The target is RNA polymerase sigma-70 factor: MRSSKKKRFSILFDKHYKKLFNYSFKVVKERDLSQELVQETFIKLWEKIEQIQSNDRSIESFLIVTLKNKIIDHTRKHKTREKHTNLYSLNRDIQENIDNEWELLQKIDSIYASLPQKTIEIFRLSRDQGFTYQEIATQKNISVKTVELHISKALTAFRQGLQDYL

The starting design is an 86-residue minibinder: PSVKELLKSKEPLSNRELRKIVNRAIEISAELDEKETPEDYKELEKIVDFLKKMGYDDQLRTVKQLMKIFVPYSPEVRRILRKIEQ

Here is the predicted structure of the unmutated complex.
């Protein structure tokens, strides 16, 4: 049981550490502090790992929320130091925006996961690689109309899935 | 306050205000997919310039993803995307 917990923790640490560090560093802009806050976050994970549902979404949520709270707590303790630049107010607003942006990015990922693999492939050729519909049609040996239908399916899914933001 | 008014702000914005700006970028990107207009490209670029100037990096990343999803690949899109990259 201790070996299983330690192994699971090591996997989660390796998987999430870099993302959490980059997140913390973008907010506090100090490398040593960012490392300390992320380390404290993983200590909290170790304490709670058996109480958290073992799916990736629940773990990632716990880590992000815990890190955000630790950044906020640290910023509150030091807010009076930077009177001219209201760093505490700016950090707090950034922290709240990160919560909302994470939810939007997860929504985008969920929409991608809902699409057929062929539709995703055609969509990325258009949006990531910049191929025209005719170029995609030639490359895939399908009609331009078929390419248009795949792109339309993807765009419909994004419009419907992001409707609350439109 | 309108998005145009928010983009003139020199003070930090709240979460709700930033959400309005990001939501406007989503709307513009979806409109550009249907019909490209110079006015929409200009507004999208103003949003990117503002978010970059004020240091809202997470919102910039979100806008980048939205542009890649909705807006057809073009020289205008490439120019704006380069602004998002430091």
């Amino acid at each position: 049981m201790r070996s299983s917990k330690k192994k699971r923790f090591s996997i989660l640490f390796d998987k999430h550490y870099k993302k959490l560090f980059n997140y913390s560093f973008k907010v506090v802009k100090e490398r040593d502090l960012s490392q300390e806050l992320v380390q404290e976050t993983f200590i909290k994970l170790w304490e709670k790992i058996e109480q958290i549902q073992s799916n990736d979404r629940s773990i990632e949520s716990f880590l992000i929320v815990t890190l955000k709270n630790k950044i906020i707590d640290h910023t509150r303790k030091h807010k009076t130091r930077e009177k001219h630049t209201n760093l505490y107010s700016l950090n707090r607003d950034i922290q709240e925006n990160i919560d909302n942006e994470w939810e939007l990015l997860q929504k985008i990922d969920s929409i991608y996961a809902s699409l057929p693999q062929k539709t995703i492939e055609i969509f990325r050729l258009s949006r990531d690689q910049g191929f025209t519909y005719q170029e995609i049609a030639t490359q895939k040996n399908i009609s331009v109309k078929t390419v248009e239908l795949h792109i339309s399916k993807a765009l419909t899914a994004f419009r419907q899935g992001l409707q609350d933001y439109l | 306050p309108s998005v145009k008014e928010l983009l003139k702000s020199k003070e930090p914005l709240s979460n709700r205000e930033l959400r309005k700006i990001v939501n406007r970028a989503i709307e513009i990107s979806a409109e550009l997919d249907e019909k490209e207009t110079p006015e929409d490209y200009k507004e999208l670029e103003k949003i990117v310039d503002f978010l970059k100037k004020m240091g809202y990096d997470d919102q910039l990343r979100t806008v980048k993803q939205l542009m890649k999803i909705f807006v057809p690949y073009s020289p205008e899109v490439r120019r704006i995307l380069r602004k998002i990259e430091q």

The site is mostly helical, with hydrophobic residues (Leu104, Leu105, Ile108, Leu155, Phe158, Leu162), charged ones (Glu101, Arg127, Arg159) and a tail ending in Tyr165 and Leu166. The binder meets it mainly through helices 2 and 4. All structures and outcomes here are predictions, with no measured affinities behind them. Each step is compared with the parent, meaning the best design so far.

Step 1 changes serine 14 to tyrosine and isoleucine 69 to tryptophan. Ser14 has no stable target contact, while Ile69 sits against target Ile108 and Phe158. The variant ranks far lower and cannot be placed reliably on the target. Tryptophan is probably too bulky for that hydrophobic spot, though the pairing prevents blaming either mutation alone.

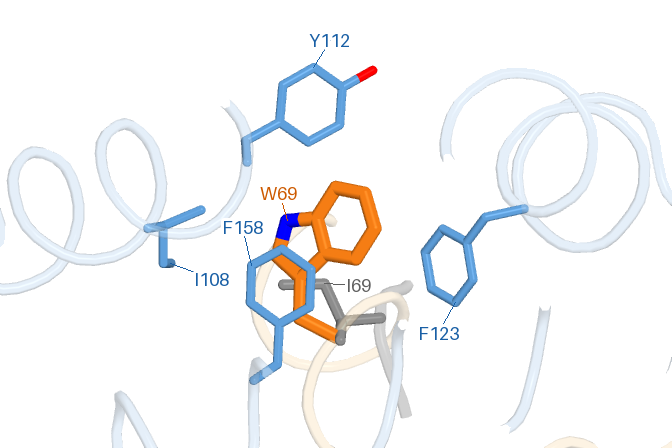
Isoleucine 69 to tryptophan, with the old side chain gray, the new one orange, and target Ile108, Tyr112, Phe123 and Phe158 blue. These views use one predicted model apiece and draw its polar contacts as dashes; the description keeps to bonds found in a majority of the models.

Step 2 mutates leucine 18 to arginine, at a helix 2 position with no lasting target contact. This is predicted to be neutral. The arginine finds no partner either, and the parent stays.

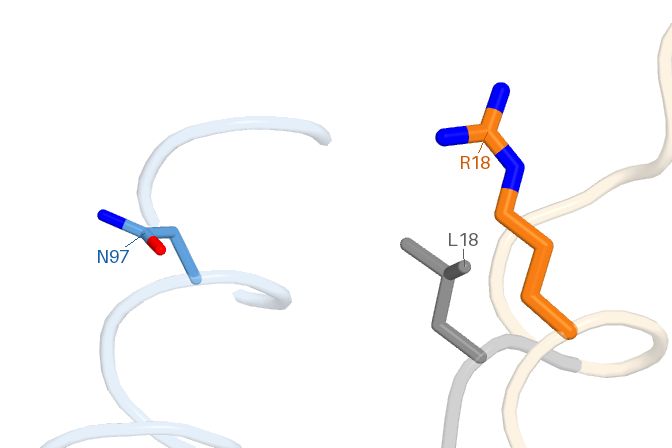
Leucine 18 to arginine, with target Asn97.

Step 3 combines asparagine 15 to phenylalanine with arginine 61 to lysine. Asn15 rests on target Asn97, and Arg61 grazes target Leu105. The ranking hardly moves. Phe15 adds target Tyr23 and Val27, but Lys61 is disengaged and binder Thr62 loses its hydrogen bond to target Glu101, so gains and losses may cancel.

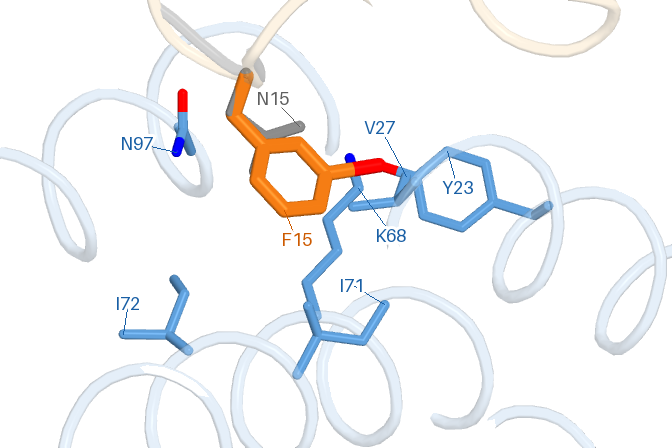
Asparagine 15 to phenylalanine, old binder overlaid on the new pose, with target Tyr23, Val27 and Asn97.

Step 4 changes aspartate 33 to asparagine and glutamate 34 to glutamine. Both acids form salt bridges with target Arg159, and Asp33 also pairs with target Arg127. Predicted affinity is about the same. The amides still touch target Leu155 and Arg159, respectively, and the lost bridges may have barely repaid the cost of stripping water from the charges.

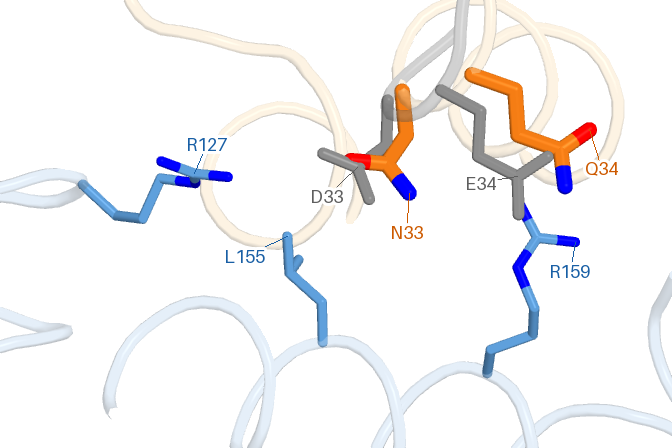
Aspartate 33 to asparagine and glutamate 34 to glutamine, with target Arg127, Leu155 and Arg159.

Step 5 takes lysine 68 to threonine in helix 4, where the lysine only brushes target Arg127 and Asp128. It ranks level with the parent. Thr68 settles against Arg127, a contact that appears to add little.

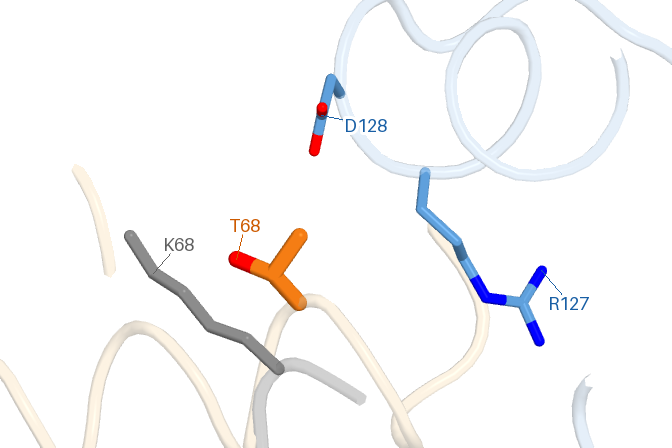
Lysine 68 to threonine, with target Arg127 and Asp128.

Step 6 mutates isoleucine 26 to glycine in helix 2, where the isoleucine lies against target Tyr165 and Leu166. Predicted affinity is much higher, and this becomes the parent. Gly26 hardly touches either residue, the binder shifts, and its Leu66 now meets Tyr165, although its Thr62 loses the hydrogen bond to target Glu101. Glycine usually destabilizes a helix, so the likely benefit is room for the target's tail to sit against helix 4.

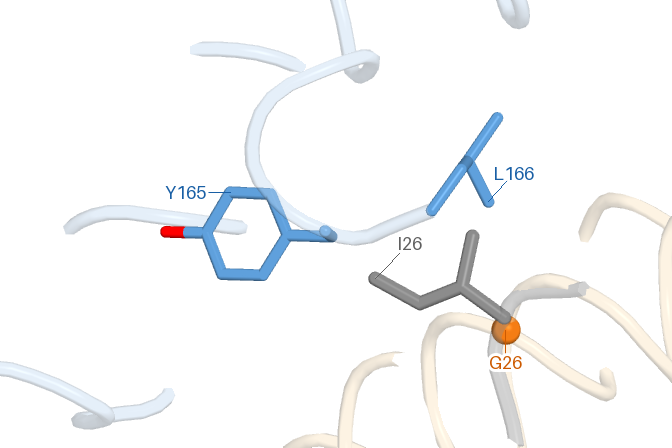
Isoleucine 26 to glycine, old binder overlaid on the new pose, with target Tyr165 and Leu166.

Step 7 changes tyrosine 73 to phenylalanine, in a loop resting on target Gly130. The mutation is predicted to be neutral. Phe73 keeps the contact, suggesting that the hydroxyl is dispensable.

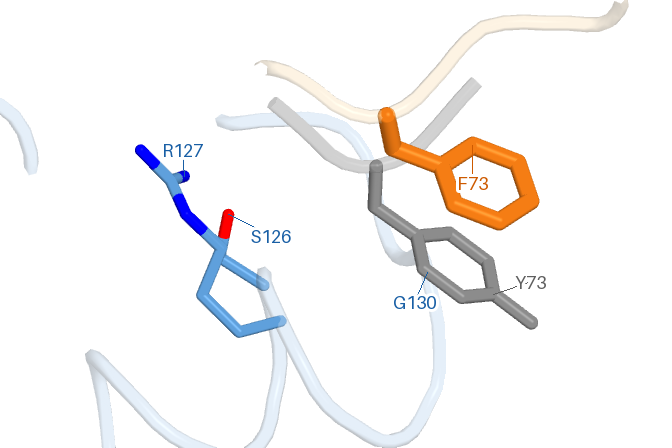
Tyrosine 73 to phenylalanine, with target Ser126, Arg127 and Gly130.

Step 8 takes phenylalanine 70 to valine. This helix 4 residue contacts target Phe158, Arg159, Leu162 and Leu166, and its backbone hydrogen-bonds to target Arg127. The mutation is predicted to impair binding severely, and no reliable bound arrangement emerges. Valine is hydrophobic too, but probably too short to fill the ring's space, and it suits helices less well.

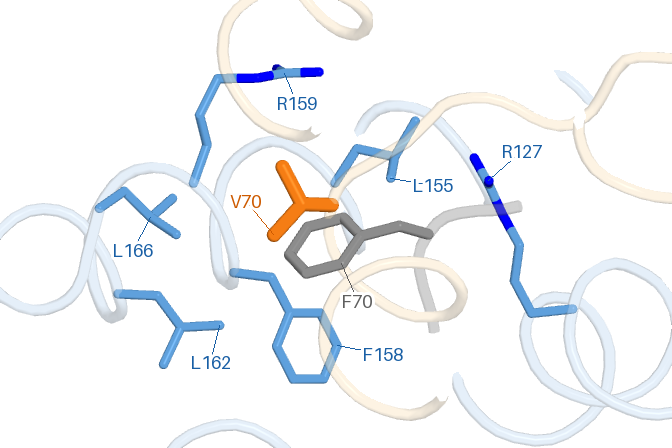
Phenylalanine 70 to valine, with target Phe158, Arg159, Leu162 and Leu166.

Step 9 mutates alanine 30 to tryptophan, where the helix 2 backbone hydrogen-bonds to target Arg159. The design ranks far lower. Trp30 reaches target Arg159, Gln163 and Leu166, but the pose moves, and binder Gln65, Leu66 and Ile69 lose target Leu105, Tyr165 and Phe123, respectively. The large ring seems to lever helix 4 away.

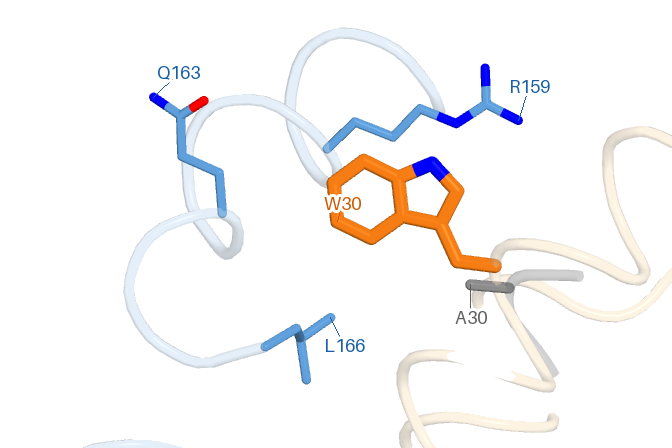
Alanine 30 to tryptophan, with target Arg159, Gln163 and Leu166.

Step 10 changes threonine 62 to methionine in helix 4, where the threonine now leans on target Tyr165. This is predicted to improve binding and is carried forward. Met62 keeps Tyr165 and adds target Asn100, Glu101 and Leu104, while binder Arg19 also reaches Tyr165. A long, flexible side chain plausibly fills the space between the target's helix and tail better.

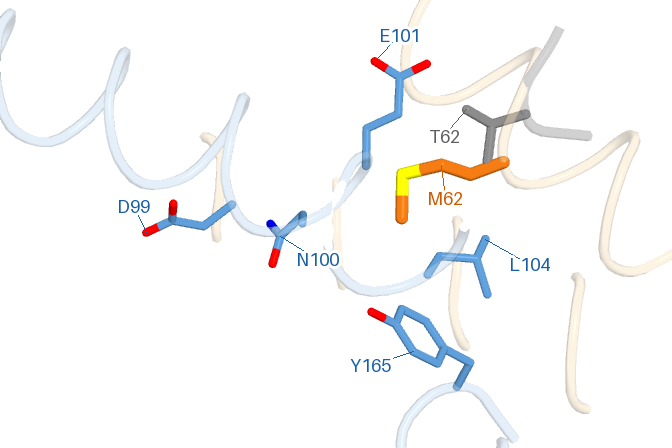
Threonine 62 to methionine, with target Asn100, Glu101, Leu104 and Tyr165.

Step 11 takes asparagine 23 to glutamate. Asn23 hydrogen-bonds to the backbone of target Asp164 and touches target Tyr165. Predicted affinity is essentially unchanged. Glu23 keeps Tyr165 but loses the hydrogen bond, as expected without a donor group. New polar contacts elsewhere, both attractive and repulsive, leave the balance unclear.

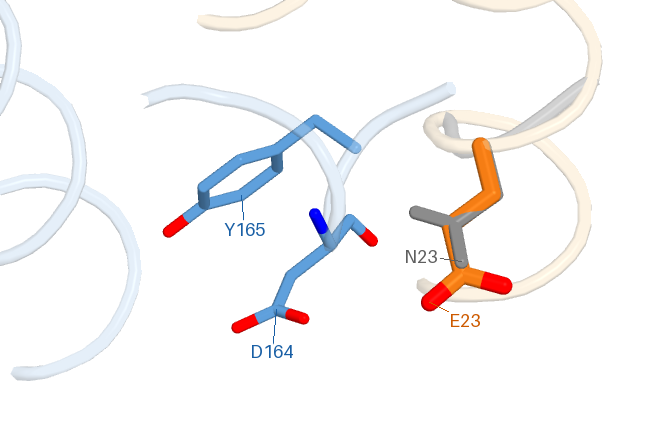
Asparagine 23 to glutamate, old binder overlaid on the new pose, with target Asp164 and Tyr165.

Step 12 mutates aspartate 33 to alanine, at a position salt-bridged to target Arg159. The variant ranks higher and becomes the parent. Ala33 only skims target Leu155 and Arg159, but binder Ile69 gains target Tyr112 and Phe123, and the backbone of binder Phe70 hydrogen-bonds to target Arg127. Asparagine here brought no gain, albeit in a double mutant of an earlier parent, so smaller size may matter more than losing the charge.

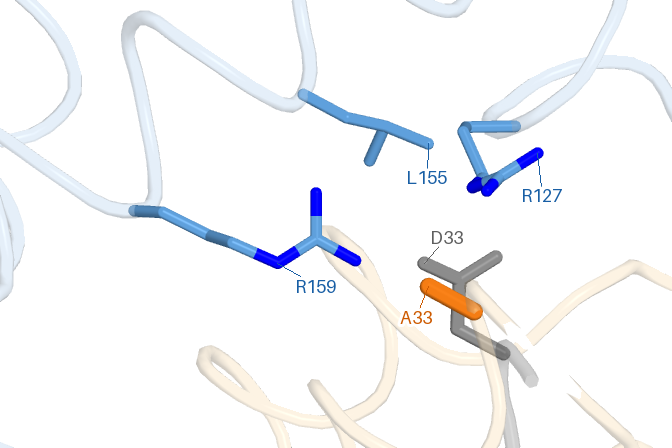
Aspartate 33 to alanine, with target Arg127, Leu155 and Arg159.

Step 13 changes glutamine 59 to asparagine, shortening a side chain that just reaches target Asn100. The ranking holds steady. Asn59 hydrogen-bonds to target Lys26, and other contacts appear near the target's N terminus, without evident benefit.

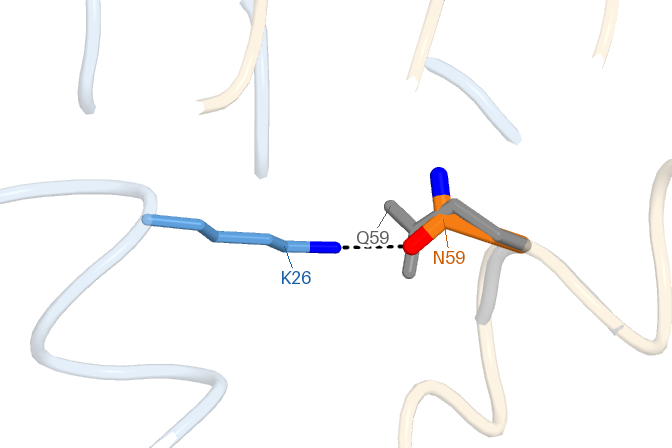
Glutamine 59 to asparagine, old binder overlaid on the new pose, with target Lys26.

Step 14 takes tyrosine 73 to alanine, removing the ring beside target Gly130. It ranks alongside the parent. Alanine still touches Gly130, so the ring appears unnecessary.

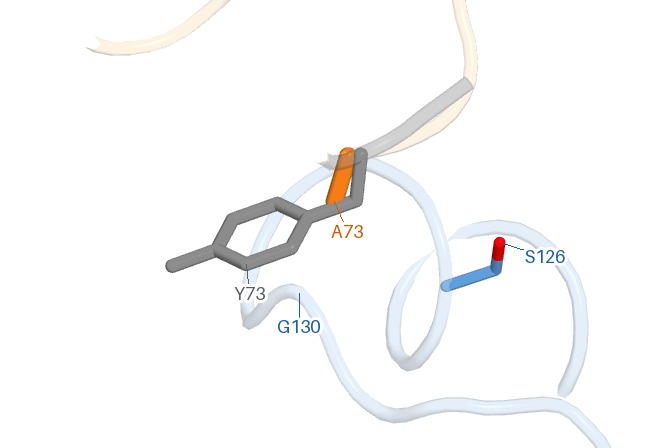
Tyrosine 73 to alanine, old binder overlaid on the new pose, with target Ser126 and Gly130.

Step 15 mutates tyrosine 73 to lysine, at the same contact with target Gly130. Predicted affinity again stays about level. Lys73 also rests on Gly130, which offers only backbone and probably discriminates little among side chains.

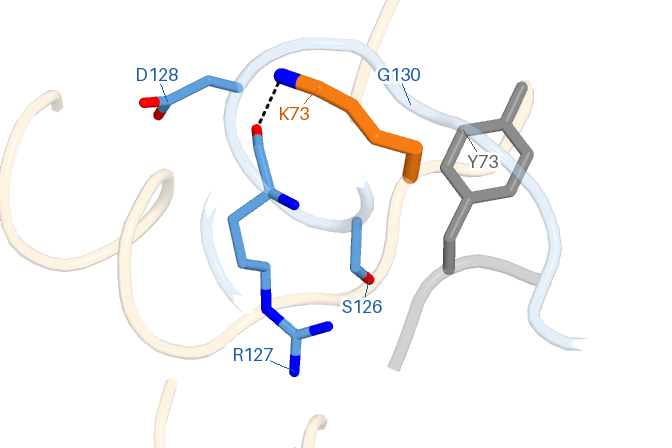
Tyrosine 73 to lysine, with target Ser126, Arg127, Asp128 and Gly130.

Step 16 pairs methionine 62 to tyrosine with leucine 66 to methionine. Both old residues touch target Leu104 and Tyr165, and Met62 also meets target Asn100 and Glu101. The pair is predicted to be strongly deleterious. Tyr62 loses Glu101, Met66 adds target Leu166, and binder Arg16 and Arg19 lose their hold on target Glu96 and the tail, respectively. A rigid ring may crowd this junction, but either mutation could be responsible.

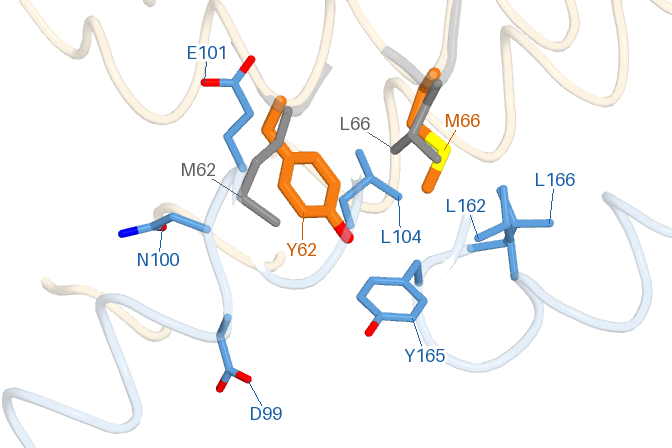
Methionine 62 to tyrosine and leucine 66 to methionine, with target Glu101, Leu104, Tyr165 and Leu166.

Step 17 changes leucine 13 to arginine in a loop and valine 77 to arginine in helix 5. Neither old residue consistently touches the target. Predicted affinity is higher, and both mutations are kept. Arg77 hydrogen-bonds to the backbone of target Arg127, Arg13 remains unengaged, and binder Arg19 gains a salt bridge to target Asp99, while binder Ala30 loses its backbone hydrogen bond. The long reach of Arg77 is a plausible explanation, though it is never tested alone.

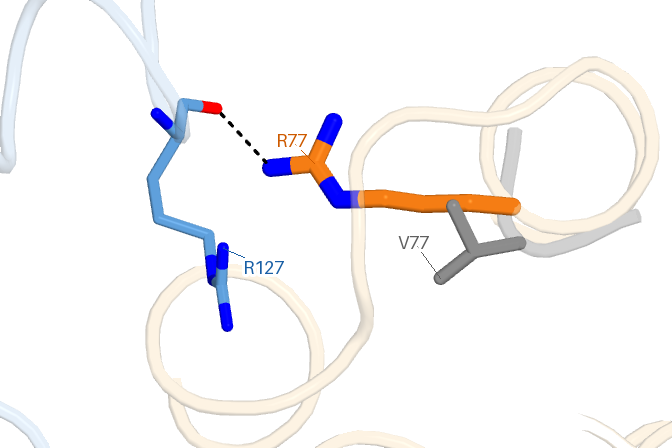
Valine 77 to arginine, with target Arg127.

Step 18 takes glutamine 65 to serine. Gln65 hydrogen-bonds to target Glu101 and lies across target Leu104 and Leu105. The mutation is predicted to be neutral, so the parent stays. Ser65 makes only glancing contact with those leucines and target Ile108. The returning hydrogen bond between binder Ala30 and target Arg159 may partly compensate.

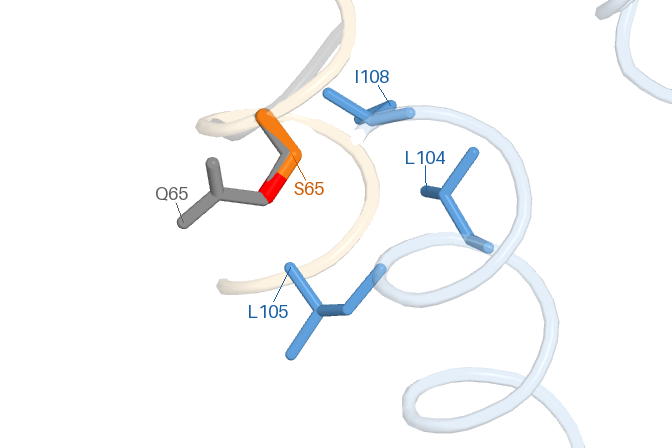
Glutamine 65 to serine, old binder overlaid on the new pose, with target Leu104, Leu105 and Ile108.

The best design overall comes from step 17, carries Arg13, Gly26, Ala33, Met62 and Arg77, and ranks far higher than the start: PSVKELLKSKEPRSNRELRKIVNRAGEISAELAEKETPEDYKELEKIVDFLKKMGYDDQLRMVKQLMKIFVPYSPERRRILRKIEQ

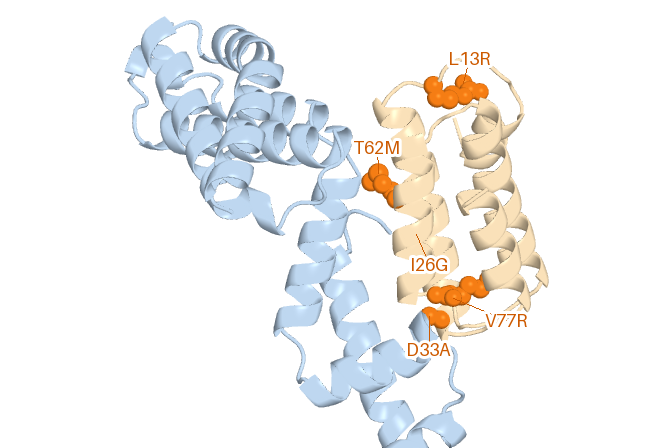
The final complex, with the target pale blue, the binder pale orange and side chains that differ from the start as orange spheres.

For this target, the predictions favor a hydrophobic face on binder helix 4. Phe70 supplies a large ring against target Phe158 and Leu162, Ile69 a medium aliphatic group against target Ile108, Tyr112 and Phe123, and flexible Met62 joins Leu66 between target Leu104 and Tyr165. On helix 2 they favor small residues at 26, 30 and 33, which seem to let that face seat properly. Around it, the top design uses Arg19, Asn23 and Arg77 to hydrogen-bond to the target's backbone, while binder positions 65, 68 and 73 tolerate the substitutions tried.

The predictions argue against shrinking binder Phe70 or adding bulk at 26 or 30, and, less certainly, against large aromatics at 62 or 69. Salt bridges to target Arg159 appear optional, and extra peripheral contacts do not reliably raise predicted affinity.